Antibody Fv variants against a cyanobacterial helix-turn-helix regulator

The starting design is an antibody Fv that sits across a mostly helical face of a helix-turn-helix transcriptional regulator from Cyanobacteriota, holding it mainly through CDR-H2, CDR-H3 and CDR-L3. Every structure and outcome here is a computed prediction, and none has been tested in the lab.

Target sequence: MEMIEKINYENRAKIFTALSDPTRLRLVDLLLSTDEISCSEIAEQLDISLSLSCHHLKVLTEAGLAKNYKKGQTRYYSLDRTILNSTLESLNSLIR

Starting design: VH: QVQLQQSGPRLVRPSQTLSLTCAISGDSITNTGAFWSWIRQSPSRGLEWLGRTHFLLFQSNDYAVSVKSRITVNPDTSRNQFTLQLNSVTPEDTALYYCARLPYLRGRSRSAYFDYWGQGTLVTVSS VL: QSALTQPASVSGSPGQSITISCTGTSSDFRSIKYVNWYQQHPDKAPKVLLYENSKRASGVSSRFSGSKSGNTASLTISGLQAEDQADYHCSSMIRFFSLVFGGGTKLTVL

Modelled complex:
């Protein structure tokens, strides 16, 4: 059984577009260092506005790199490590 | 057991570059669960975090605002070590310099603490 | 001017309890969230005592306790012993990319 679906160029480009911003790269580093974090906590940790924090998270989520869920009245975000890992592994195996 | 061994000159003249090396044993500088930092201590400023290098998504550095225009931290993956370079030093840069590891466990980033420290290097900046 | 303020010195007699404060004073802080405490004896590197405001590091005596209320964290040492004479430093990660230490407190055991 194929565990990884074929990644077409449009989906791959969307993922790399989502990673092509310095603030979003720092956001990914923050998500790698925690299990879950809220939009307001990200804004505080990265020293950016709440609206900008939520914008960056929306971009990552729409690219499939982040997931979210509610705990009580707060929405939390985490990195989708499976999507990120499979994207990096496919690129790595092409250039080995 | 992780051990951090420091080396470098103890006397530097004003306007020159202070350069120190921290050699790592018992861990890898590319360990994605750790940040590799420089910290200095003086009677007038106490402990002062200067900056770090780390290997998360990319190799990256972060520097304290107070020194960001003068500091570089360089990892050397082949020698498993990292260096501090502080340019244009003045007598106010005279301090005891430490390298230290900050383990960066998932879910605990805001509670991380420096668990291993180098032996310290007293650097005097004077003519 | 450190973003974390500690008293320069405190003293106490053997067997007494003392408290060392650490207060966020920068206008950039809405509040500090997690504070770590380090003990430093002369000529030695700092060693962690407490993390996450109140959790003791491995091997640290229960005589050391911590708390936080608002922007002030406290380290309490009960049953003072001569070996507790040292410098004490608080620290916090104010942003993911930045760490800060308090100015340090010299504890003298009389």
């Amino acid at each position: 059984m194929e565990m990884i679906e074929k990644i077409n160029y449009e989906n791959r480009a969307k993922i790399f577009t989502a990673l092509s911003d310095p603030t979003r790269l720092r956001l990914v580093d923050l998500l790698l260092s925690t299990d879950e974090i809220s939009c307001s906590e990200i804004a505080e940790q990265l020293d950016i506005s709440l609206s900008l924090s939520c914008h960056h998270l929306k971009v990552l989520t729409e690219a499939g790199l982040a997931k979210n869920y509610k705990k009580g009245q707060t929405r939390y975000y985490s990195l989708d490590r499976t999507i990120l890992n499979s994207t990096l592994e496919s690129l790595n195996s092409l250039i080995r | 057991q992780v051990q951090l061994q420091q080396s470098g000159p103890r006397l530097v003249r004003p306007s020159q570059t202070l350069s120190l090396t921290c050699a790592i044993s018992g861990d890898s500088i590319t360990n994605t669960g750790a940040f590799w930092s420089w910290i200095r201590q003086s009677p007038s400023r106490g402990l002062e975090w200067l900056g770090r290098t780390h290997f998360l998504l990319f190799q990256s550095n972060d520097y304290a605002v107070s020194v960001k225009s003068r500091i570089t931290v360089n990892p050397d993956t082949s020698r498993n070590q990292f260096t501090l370079q502080l340019n244009s030093v003045t007598p106010e840069d005279t301090a005891l310099y430490y390298c230290a590891r900050l383990p960066y466990l998932r879910g605990r980033s805001r509670s991380a603490y420096f668990d291993y420290w180098g032996q310290g290097t007293l650097v005097t900046v004077s003519s | 001017q450190s973003a974390l303020t500690q008293p320069a010195s405190v003293s106490g007699s053997p067997g007494q309890s003392i408290t060392i404060s650490c207060t966020g004073t920068s206008s950039d802080f809405r509040s500090i969230k997690y504070v770590n405490w380090y003990q430093q004896h002369p000529d030695k590197a700092p060693k962690v005592l407490l993390y996450e405001n109140s959790k003791r590091a491995s091997g640290v005596s229960s005589r050391f306790s911590g708390s936080k209320s608002g922007n002030t964290a406290s380290l309490t040492i009960s049953g003072l012993q001569a070996e507790d004479q040292a410098d004490y430093h608080c620290s916090s990660m104010i942003r993911f990319f930045s760490l800060v230490f308090g100015g340090g407190t010299k504890l003298t055991v009389l």

Numbering is sequential along each chain and follows no antibody scheme. Binder residues are marked heavy-chain or light-chain, and all others belong to the target.

In CDR-H2, heavy-chain Leu56, Leu57 and Phe58 lie against target Asp29, Val28 and Leu25 respectively. CDR-H3 reaches target Ser33, Glu41 and Gln45, while light-chain Phe96 of CDR-L3 spans the two helices that carry target Leu30 and Gln45. Light-chain Lys33 and Arg95 form salt bridges with target Glu44 and Asp47. Each mutant is compared with the parent sequence, meaning the best design up to that point.

The first mutant carries heavy-chain p.Arg110Tyr in CDR-H3, where the arginine pairs with target Glu41 and leans on Gln45. The replacement is predicted to be very helpful and enters the parent sequence. The tyrosine lies against target Leu30, Ile37 and Gln45, and heavy-chain Gly107 and Ser109 gain hydrogen bonds to target Asp35 and Ser33. A close approach of like charges, heavy-chain Arg106 and target Arg81, also disappears. Covering this nonpolar patch with a ring is probably worth more than the salt bridge.

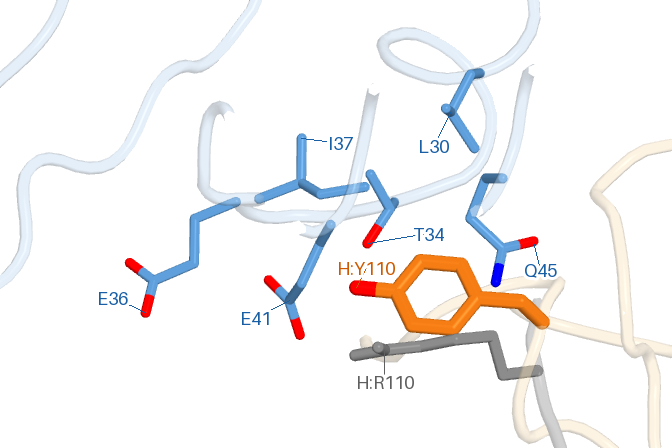
Heavy-chain p.Arg110Tyr, with the old side chain in gray, the new one in orange, and target residues including Leu30, Ile37, Glu41 and Gln45 in blue. The close-ups each come from a single predicted structure, whose polar contacts are dashed; the text counts only contacts that most of the models share.

Light-chain p.Phe96Tyr adds a hydroxyl to a residue that touches target Asp29, Leu30, Gln45 and Leu46 and hydrogen bonds to Gln45 through its backbone. This is predicted to be very harmful. The Fv no longer has a reliable placement on the target, so new contacts cannot be read. The site may be too snug and nonpolar for the hydroxyl.

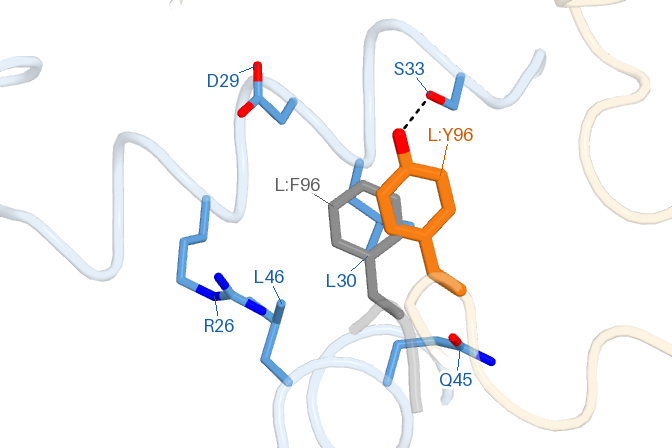
Light-chain p.Phe96Tyr with target Asp29, Leu30, Gln45 and Leu46.

In CDR-H3, heavy-chain p.Ser109Trp replaces a serine that hydrogen bonds to target Ser33 through both backbone and side chain. The mutant is predicted to be harmful. Tryptophan rests on target Gln45 instead, heavy-chain Gly107 switches its backbone bond from target Asp35 to Ser33, and heavy-chain Arg106 again approaches target Arg81. Trading the small hydroxyl group for bulk seems to shift the loop.

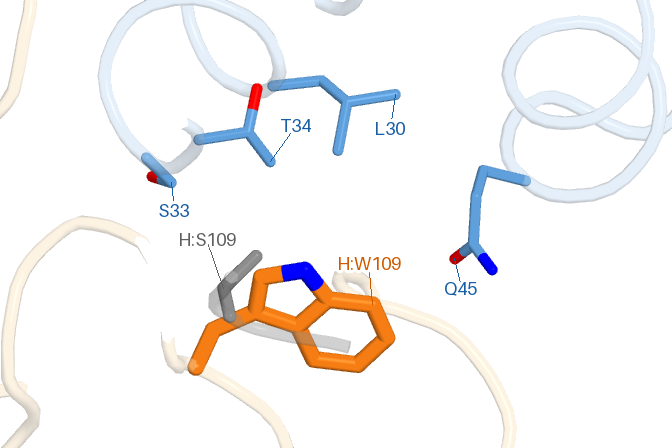
Heavy-chain p.Ser109Trp with target Leu30, Ser33, Thr34 and Gln45.

Heavy-chain p.Tyr104Phe takes the hydroxyl off a CDR-H3 ring lying against target Ser33. It is predicted to be helpful and is carried forward. Phenylalanine keeps that contact, while heavy-chain Leu56 loses touch with target Ser33 and heavy-chain Gly107 loses its bond to target Asp35. The contacts do not explain the gain, though the hydroxyl may have been partly buried without a partner.

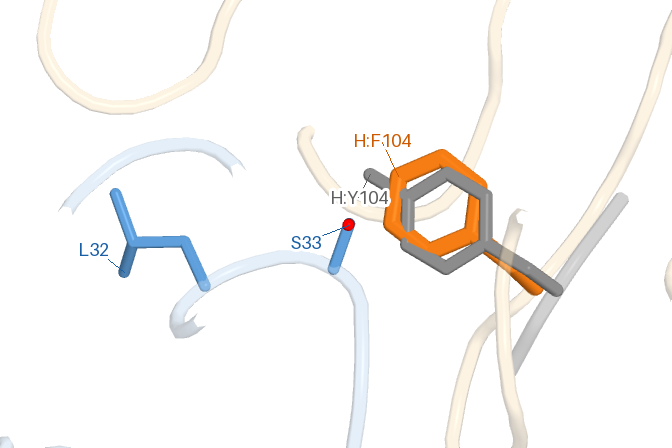
Heavy-chain p.Tyr104Phe beside target Leu32 and Ser33.

The next mutant combines heavy-chain p.Ser109Phe, at the serine bonded to target Ser33, with light-chain p.Ile94Leu, at a CDR-L3 residue that only grazes target Gln45. Together they are predicted to be very harmful. The leucine stays peripheral. The phenylalanine keeps the backbone bond, lacks the side-chain one and spreads over target Leu30, Ser33 and Gln45, while heavy-chain Tyr110 loses its packing on target Leu30, Ile37 and Gln45. The two rings may compete for one patch, although neither replacement is tested alone.

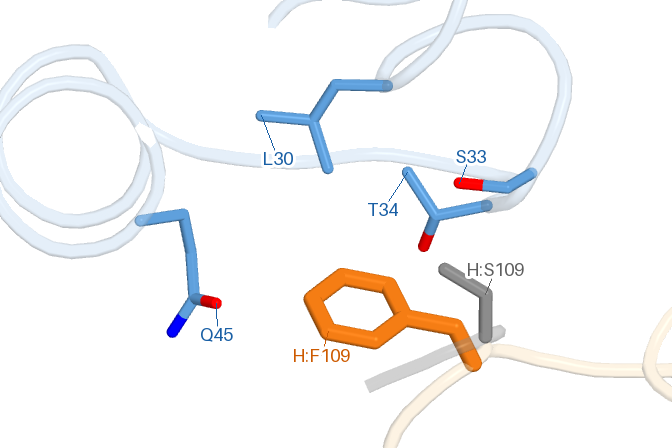
Heavy-chain p.Ser109Phe with target Leu30, Ser33, Thr34 and Gln45.

In CDR-H2, heavy-chain p.Leu56Val and p.Ser60Leu change a leucine resting on target Asp29 and Leu32 and a serine at the fringe of Asp29. The pair is predicted to be very harmful, and no dependable binding geometry emerges. Valine may be too short, or the new leucine may crowd the acidic side chain, but the effects cannot be separated.

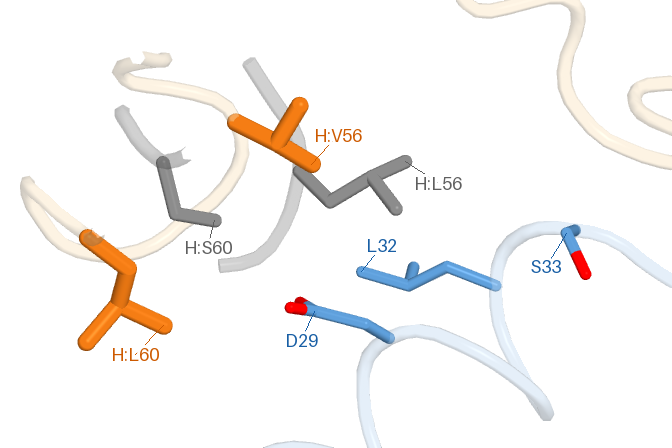
Heavy-chain p.Leu56Val and p.Ser60Leu with target Asp29, Leu32 and Ser33.

Heavy-chain p.Phe58Ala puts a methyl group in place of the ring that lies on target Leu25. On its own, this replacement is predicted to be very harmful. The position of the whole Fv becomes uncertain, which suggests that this hydrophobic contact is an anchor for CDR-H2.

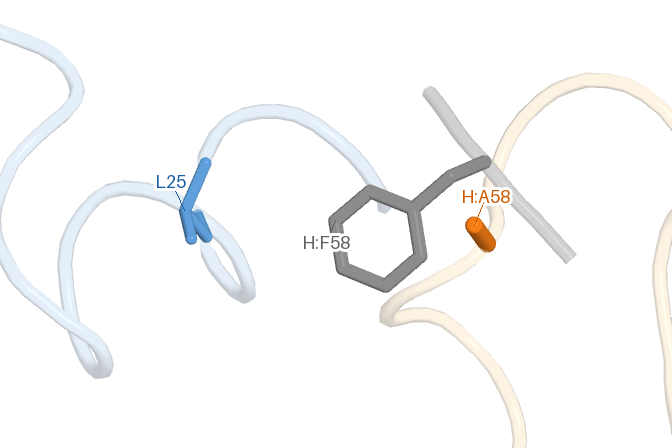
Heavy-chain p.Phe58Ala beside target Leu25.

Heavy-chain p.Ser109Arg comes with light-chain p.Phe96Ile, altering both the serine bonded to target Ser33 and the ring set among target Asp29, Leu30, Gln45 and Leu46. The predicted effect is very harmful, with no trustworthy complex to inspect. Arginine is much longer than serine, and branched isoleucine cannot reproduce a flat ring, so either could be responsible.

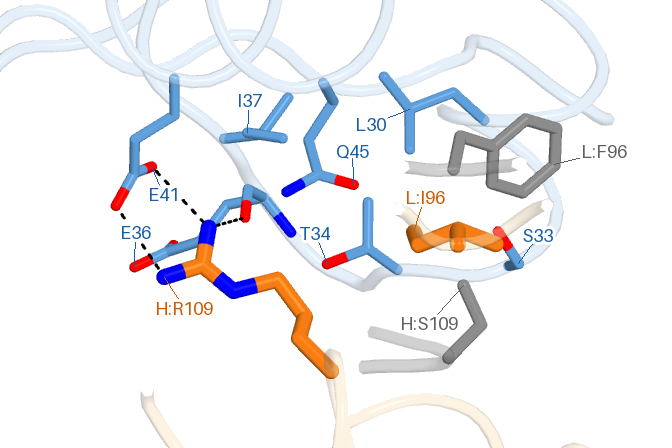
Light-chain p.Phe96Ile and heavy-chain p.Ser109Arg with target Leu30, Ser33, Ile37 and Gln45.

Another mutant joins heavy-chain p.Phe58Ile and p.Phe104Tyr, at the rings touching target Leu25 and Ser33 respectively. It is predicted to be very harmful, and its docking is unresolved. The restored tyrosine undoes an earlier gain, and isoleucine may cover target Leu25 less well than phenylalanine, though their shares of the loss are unknown.

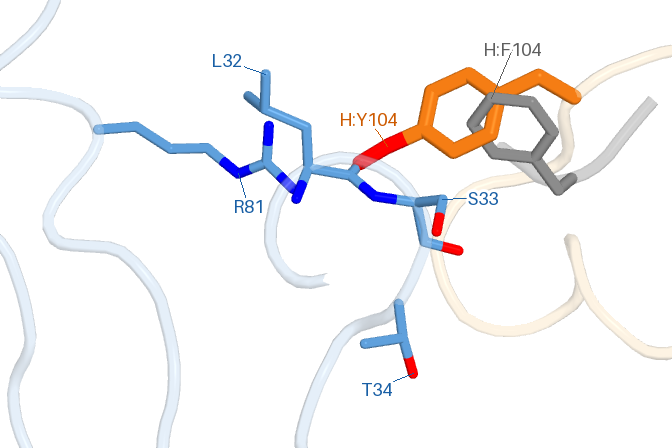
Heavy-chain p.Phe104Tyr with target Leu32, Ser33, Thr34 and Arg81.

Heavy-chain p.Phe58Leu and p.Ser60Asn change the ring on target Leu25 and the serine that brushes target Asp29. This combination is also predicted to be very harmful, leaving no credible arrangement of the partners. The asparagine may contribute, but every mutant lacking heavy-chain Phe58 fares badly, consistent with a need for its broad aromatic surface.

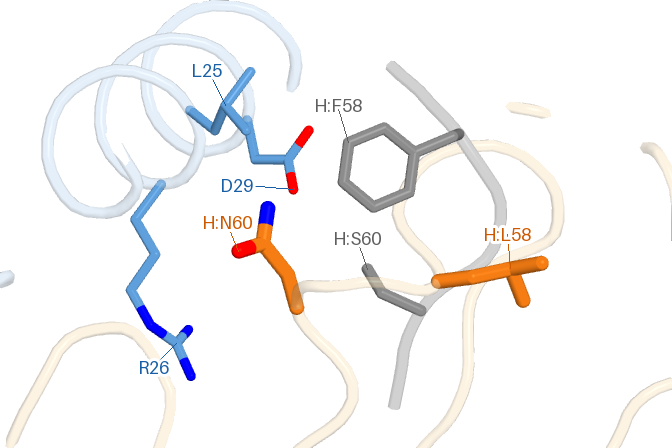
Heavy-chain p.Phe58Leu and p.Ser60Asn, overlaid on the parent's pose, with target Leu25, Arg26 and Asp29.

Heavy-chain p.His54Tyr is paired with light-chain p.Phe97Asp. The CDR-H2 histidine scarcely reaches target Asp29, whereas the CDR-L3 phenylalanine lies on target Arg26 and Leu46. The mutant is predicted to be helpful, and both replacements join the parent sequence. The tyrosine remains marginal, the aspartate finds no lasting partner, and heavy-chain Asp62 loses a salt bridge to target Arg26. In CDR-H3, however, heavy-chain Gly107 bonds to target Asp35 again, and heavy-chain Tyr110 trades contact with target Leu30 for a hydrogen bond to Glu41. The benefit may come indirectly from a better seated CDR-H3, and neither replacement can take the credit alone.

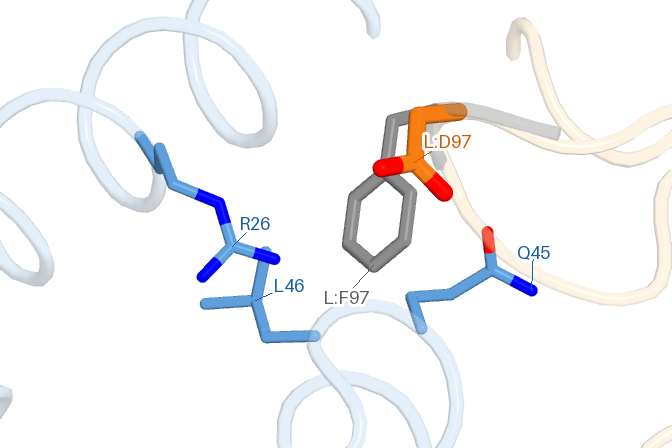
Light-chain p.Phe97Asp with target Arg26, Gln45 and Leu46.

Next come heavy-chain p.Leu57Phe and light-chain p.Phe96Ser. The leucine touches target Val28 and makes a backbone hydrogen bond to Asp29, while the light-chain ring covers target Asp29, Leu30 and Gln45. Changing both is predicted to be very harmful, and the Fv cannot be placed with confidence. Plausibly one site is overfilled and the other left hollow, though either might suffice.

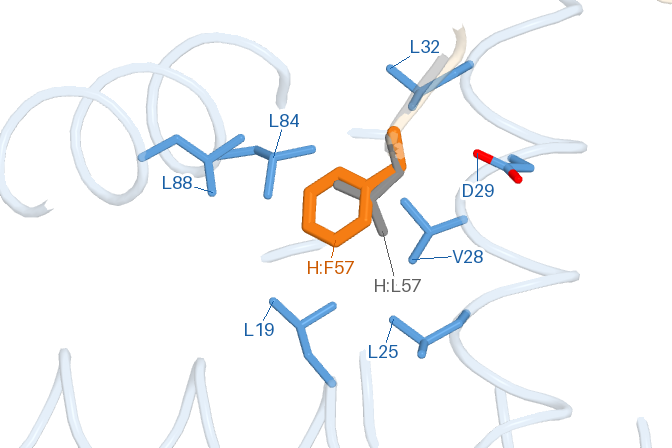
Heavy-chain p.Leu57Phe, overlaid on the parent's pose, with target Val28, Asp29, Leu32, Leu84 and Leu88.

Heavy-chain p.Phe104Asn swaps the ring on target Ser33 for a small amide. The swap is predicted to be very harmful. Asparagine still touches that serine, but heavy-chain Gly107 loses one bond to target Asp35 and heavy-chain Tyr110 leaves target Ile37. A new salt bridge from light-chain Asp97 to target Arg26 does not compensate. The ring probably helps hold CDR-H3 in shape.

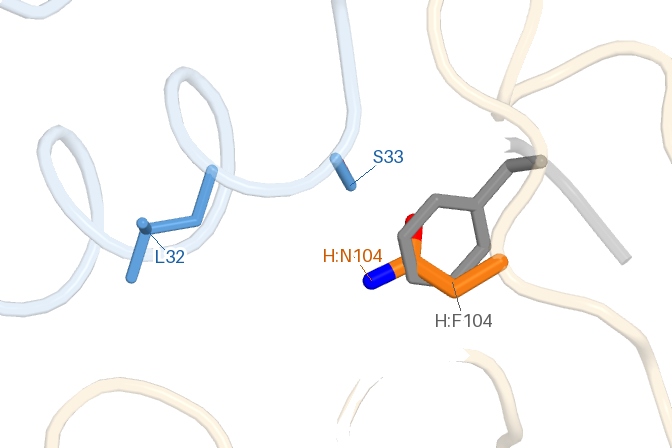
Heavy-chain p.Phe104Asn beside target Leu32 and Ser33.

With heavy-chain p.Ser109Glu, the residue changed is a serine that now makes several hydrogen bonds to target Ser33. The result is predicted to be very harmful. Glutamate stays in contact but makes none of those bonds, and heavy-chain Tyr110 loses its packing on target Ile37 and its bond to Glu41. As with the other large residues tried here, the likely problem is that it cannot stand in for a short hydrogen bond donor.

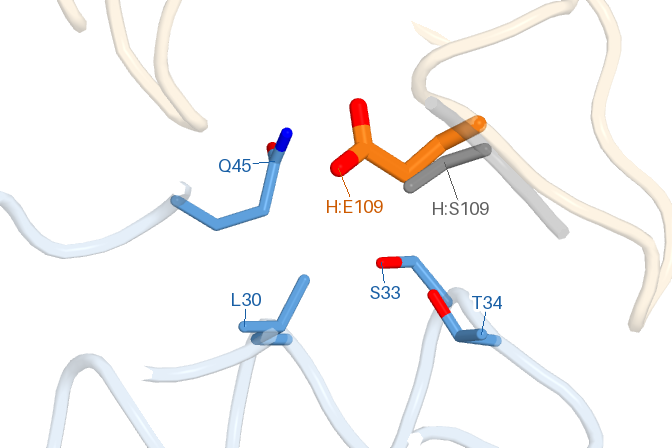
Heavy-chain p.Ser109Glu with target Leu30, Ser33, Thr34 and Gln45.

Heavy-chain p.Leu57Tyr enlarges the residue that meets target Val28 and bonds through its backbone to Asp29. This mutant is predicted to be very harmful. The tyrosine reaches target Leu84 and Leu88 but gives up both original contacts, and heavy-chain Phe58 comes off target Leu25. A ring here appears to push CDR-H2 out of register, which would also fit the earlier mutant with phenylalanine at this position.

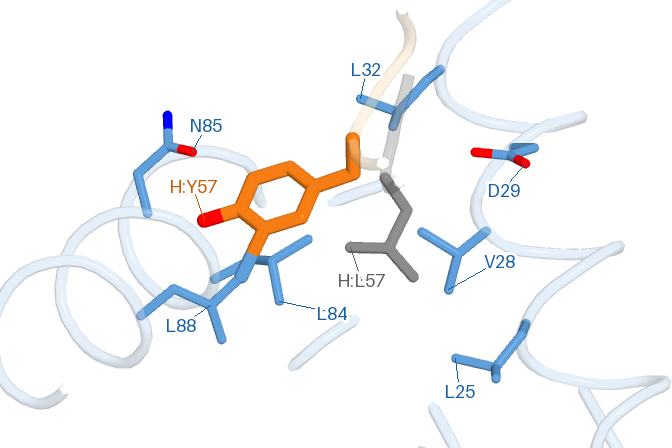
Heavy-chain p.Leu57Tyr with target Leu25, Val28, Asp29, Leu84 and Leu88.

Heavy-chain p.Phe104Tyr, now alone, returns the hydroxyl to the ring on target Ser33. It is predicted to be harmful. The contacts are unchanged and offer no explanation, but the preference for phenylalanine now holds in two sequence backgrounds.

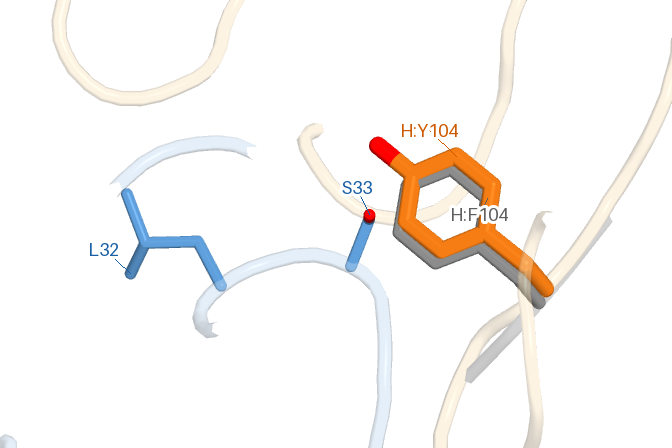
Heavy-chain p.Phe104Tyr beside target Leu32 and Ser33.

Light-chain p.Met93Val alters a CDR-L3 residue with only a glancing contact to target Gln45. The replacement is predicted to be harmless but brings no clear gain, so the parent sequence stays. Valine is just as peripheral, and heavy-chain Leu57 picks up a contact with target Leu84. This light-chain position probably contributes little to the interface.

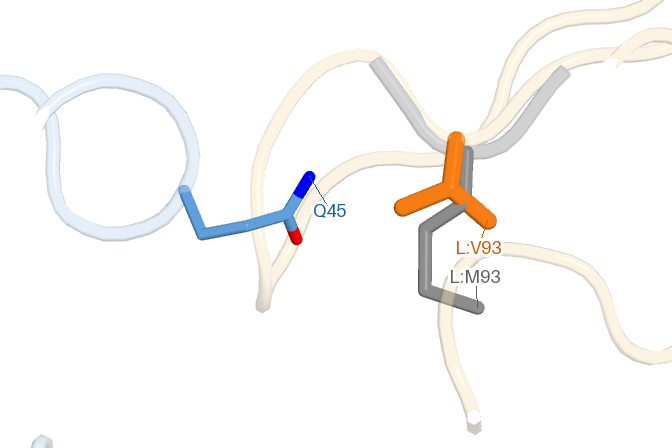
Light-chain p.Met93Val beside target Gln45.

Heavy-chain p.Leu56Ile and light-chain p.Arg95Ser change the leucine on target Asp29 and Leu32 and the arginine lying against target Asp47. Jointly they are predicted to be very harmful. Isoleucine keeps the leucine's partners, whereas serine leaves target Asp47 and only skims Glu44 and Gln45. Heavy-chain Tyr110 loses its bond to target Glu41, and light-chain Asp97 pairs with target Arg26. Removing a positive charge beside an acidic patch is a plausible cause, but isoleucine's different branching may matter too.

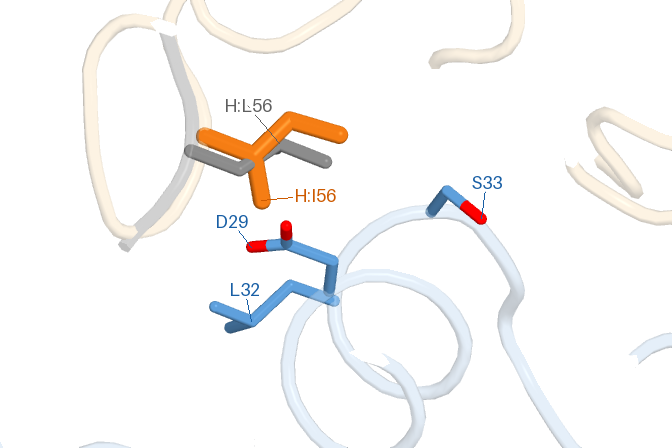
Heavy-chain p.Leu56Ile with target Asp29, Leu32 and Ser33.

The best design overall carries heavy-chain p.His54Tyr, p.Tyr104Phe and p.Arg110Tyr with light-chain p.Phe97Asp. It is predicted to be far better than the start, and its interface is modelled with confidence.

Final design: VH: QVQLQQSGPRLVRPSQTLSLTCAISGDSITNTGAFWSWIRQSPSRGLEWLGRTYFLLFQSNDYAVSVKSRITVNPDTSRNQFTLQLNSVTPEDTALYYCARLPFLRGRSYSAYFDYWGQGTLVTVSS VL: QSALTQPASVSGSPGQSITISCTGTSSDFRSIKYVNWYQQHPDKAPKVLLYENSKRASGVSSRFSGSKSGNTASLTISGLQAEDQADYHCSSMIRFDSLVFGGGTKLTVL

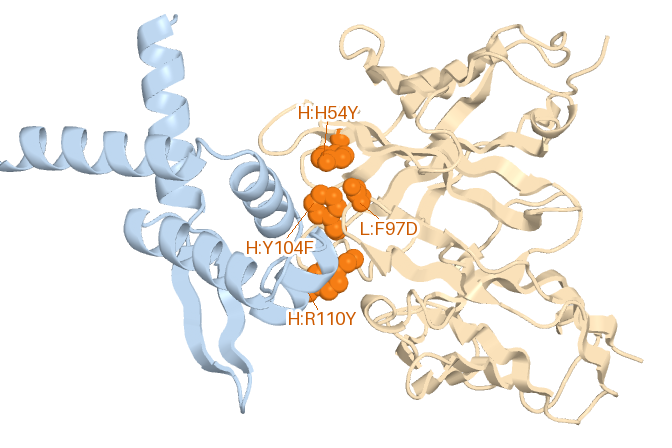
The whole final complex, with the target in pale blue, the binder in pale orange and the side chains that differ from the start as orange spheres.

For this target, the predictions favor closely fitted hydrophobic side chains along the helix from Leu25 to Ser33. That means heavy-chain Phe58 on target Leu25, heavy-chain Leu57 on target Val28, and light-chain Phe96 between target Leu30 and Gln45. In CDR-H3 they favor heavy-chain Phe104 and the small, hydrogen bonding heavy-chain Ser109 at target Ser33, with the heavy-chain Gly107 backbone against target Asp35. Heavy-chain Tyr110 gives the largest gain, with its ring on target Ile37 and Gln45 and its hydroxyl toward Glu41.

Light-chain Arg30, Lys33 and Arg95 supply positive charge opposite target Glu44 and Asp47. They look worth keeping, as does heavy-chain Leu56, although no mutant isolates any of them. There appears to be more freedom at light-chain positions 93 and 97 and heavy-chain position 54. The predictions argue against large residues at heavy-chain 109, a ring at heavy-chain 57, loss of the ring at heavy-chain 58 or 104, and an added hydroxyl at heavy-chain 104 or light-chain 96.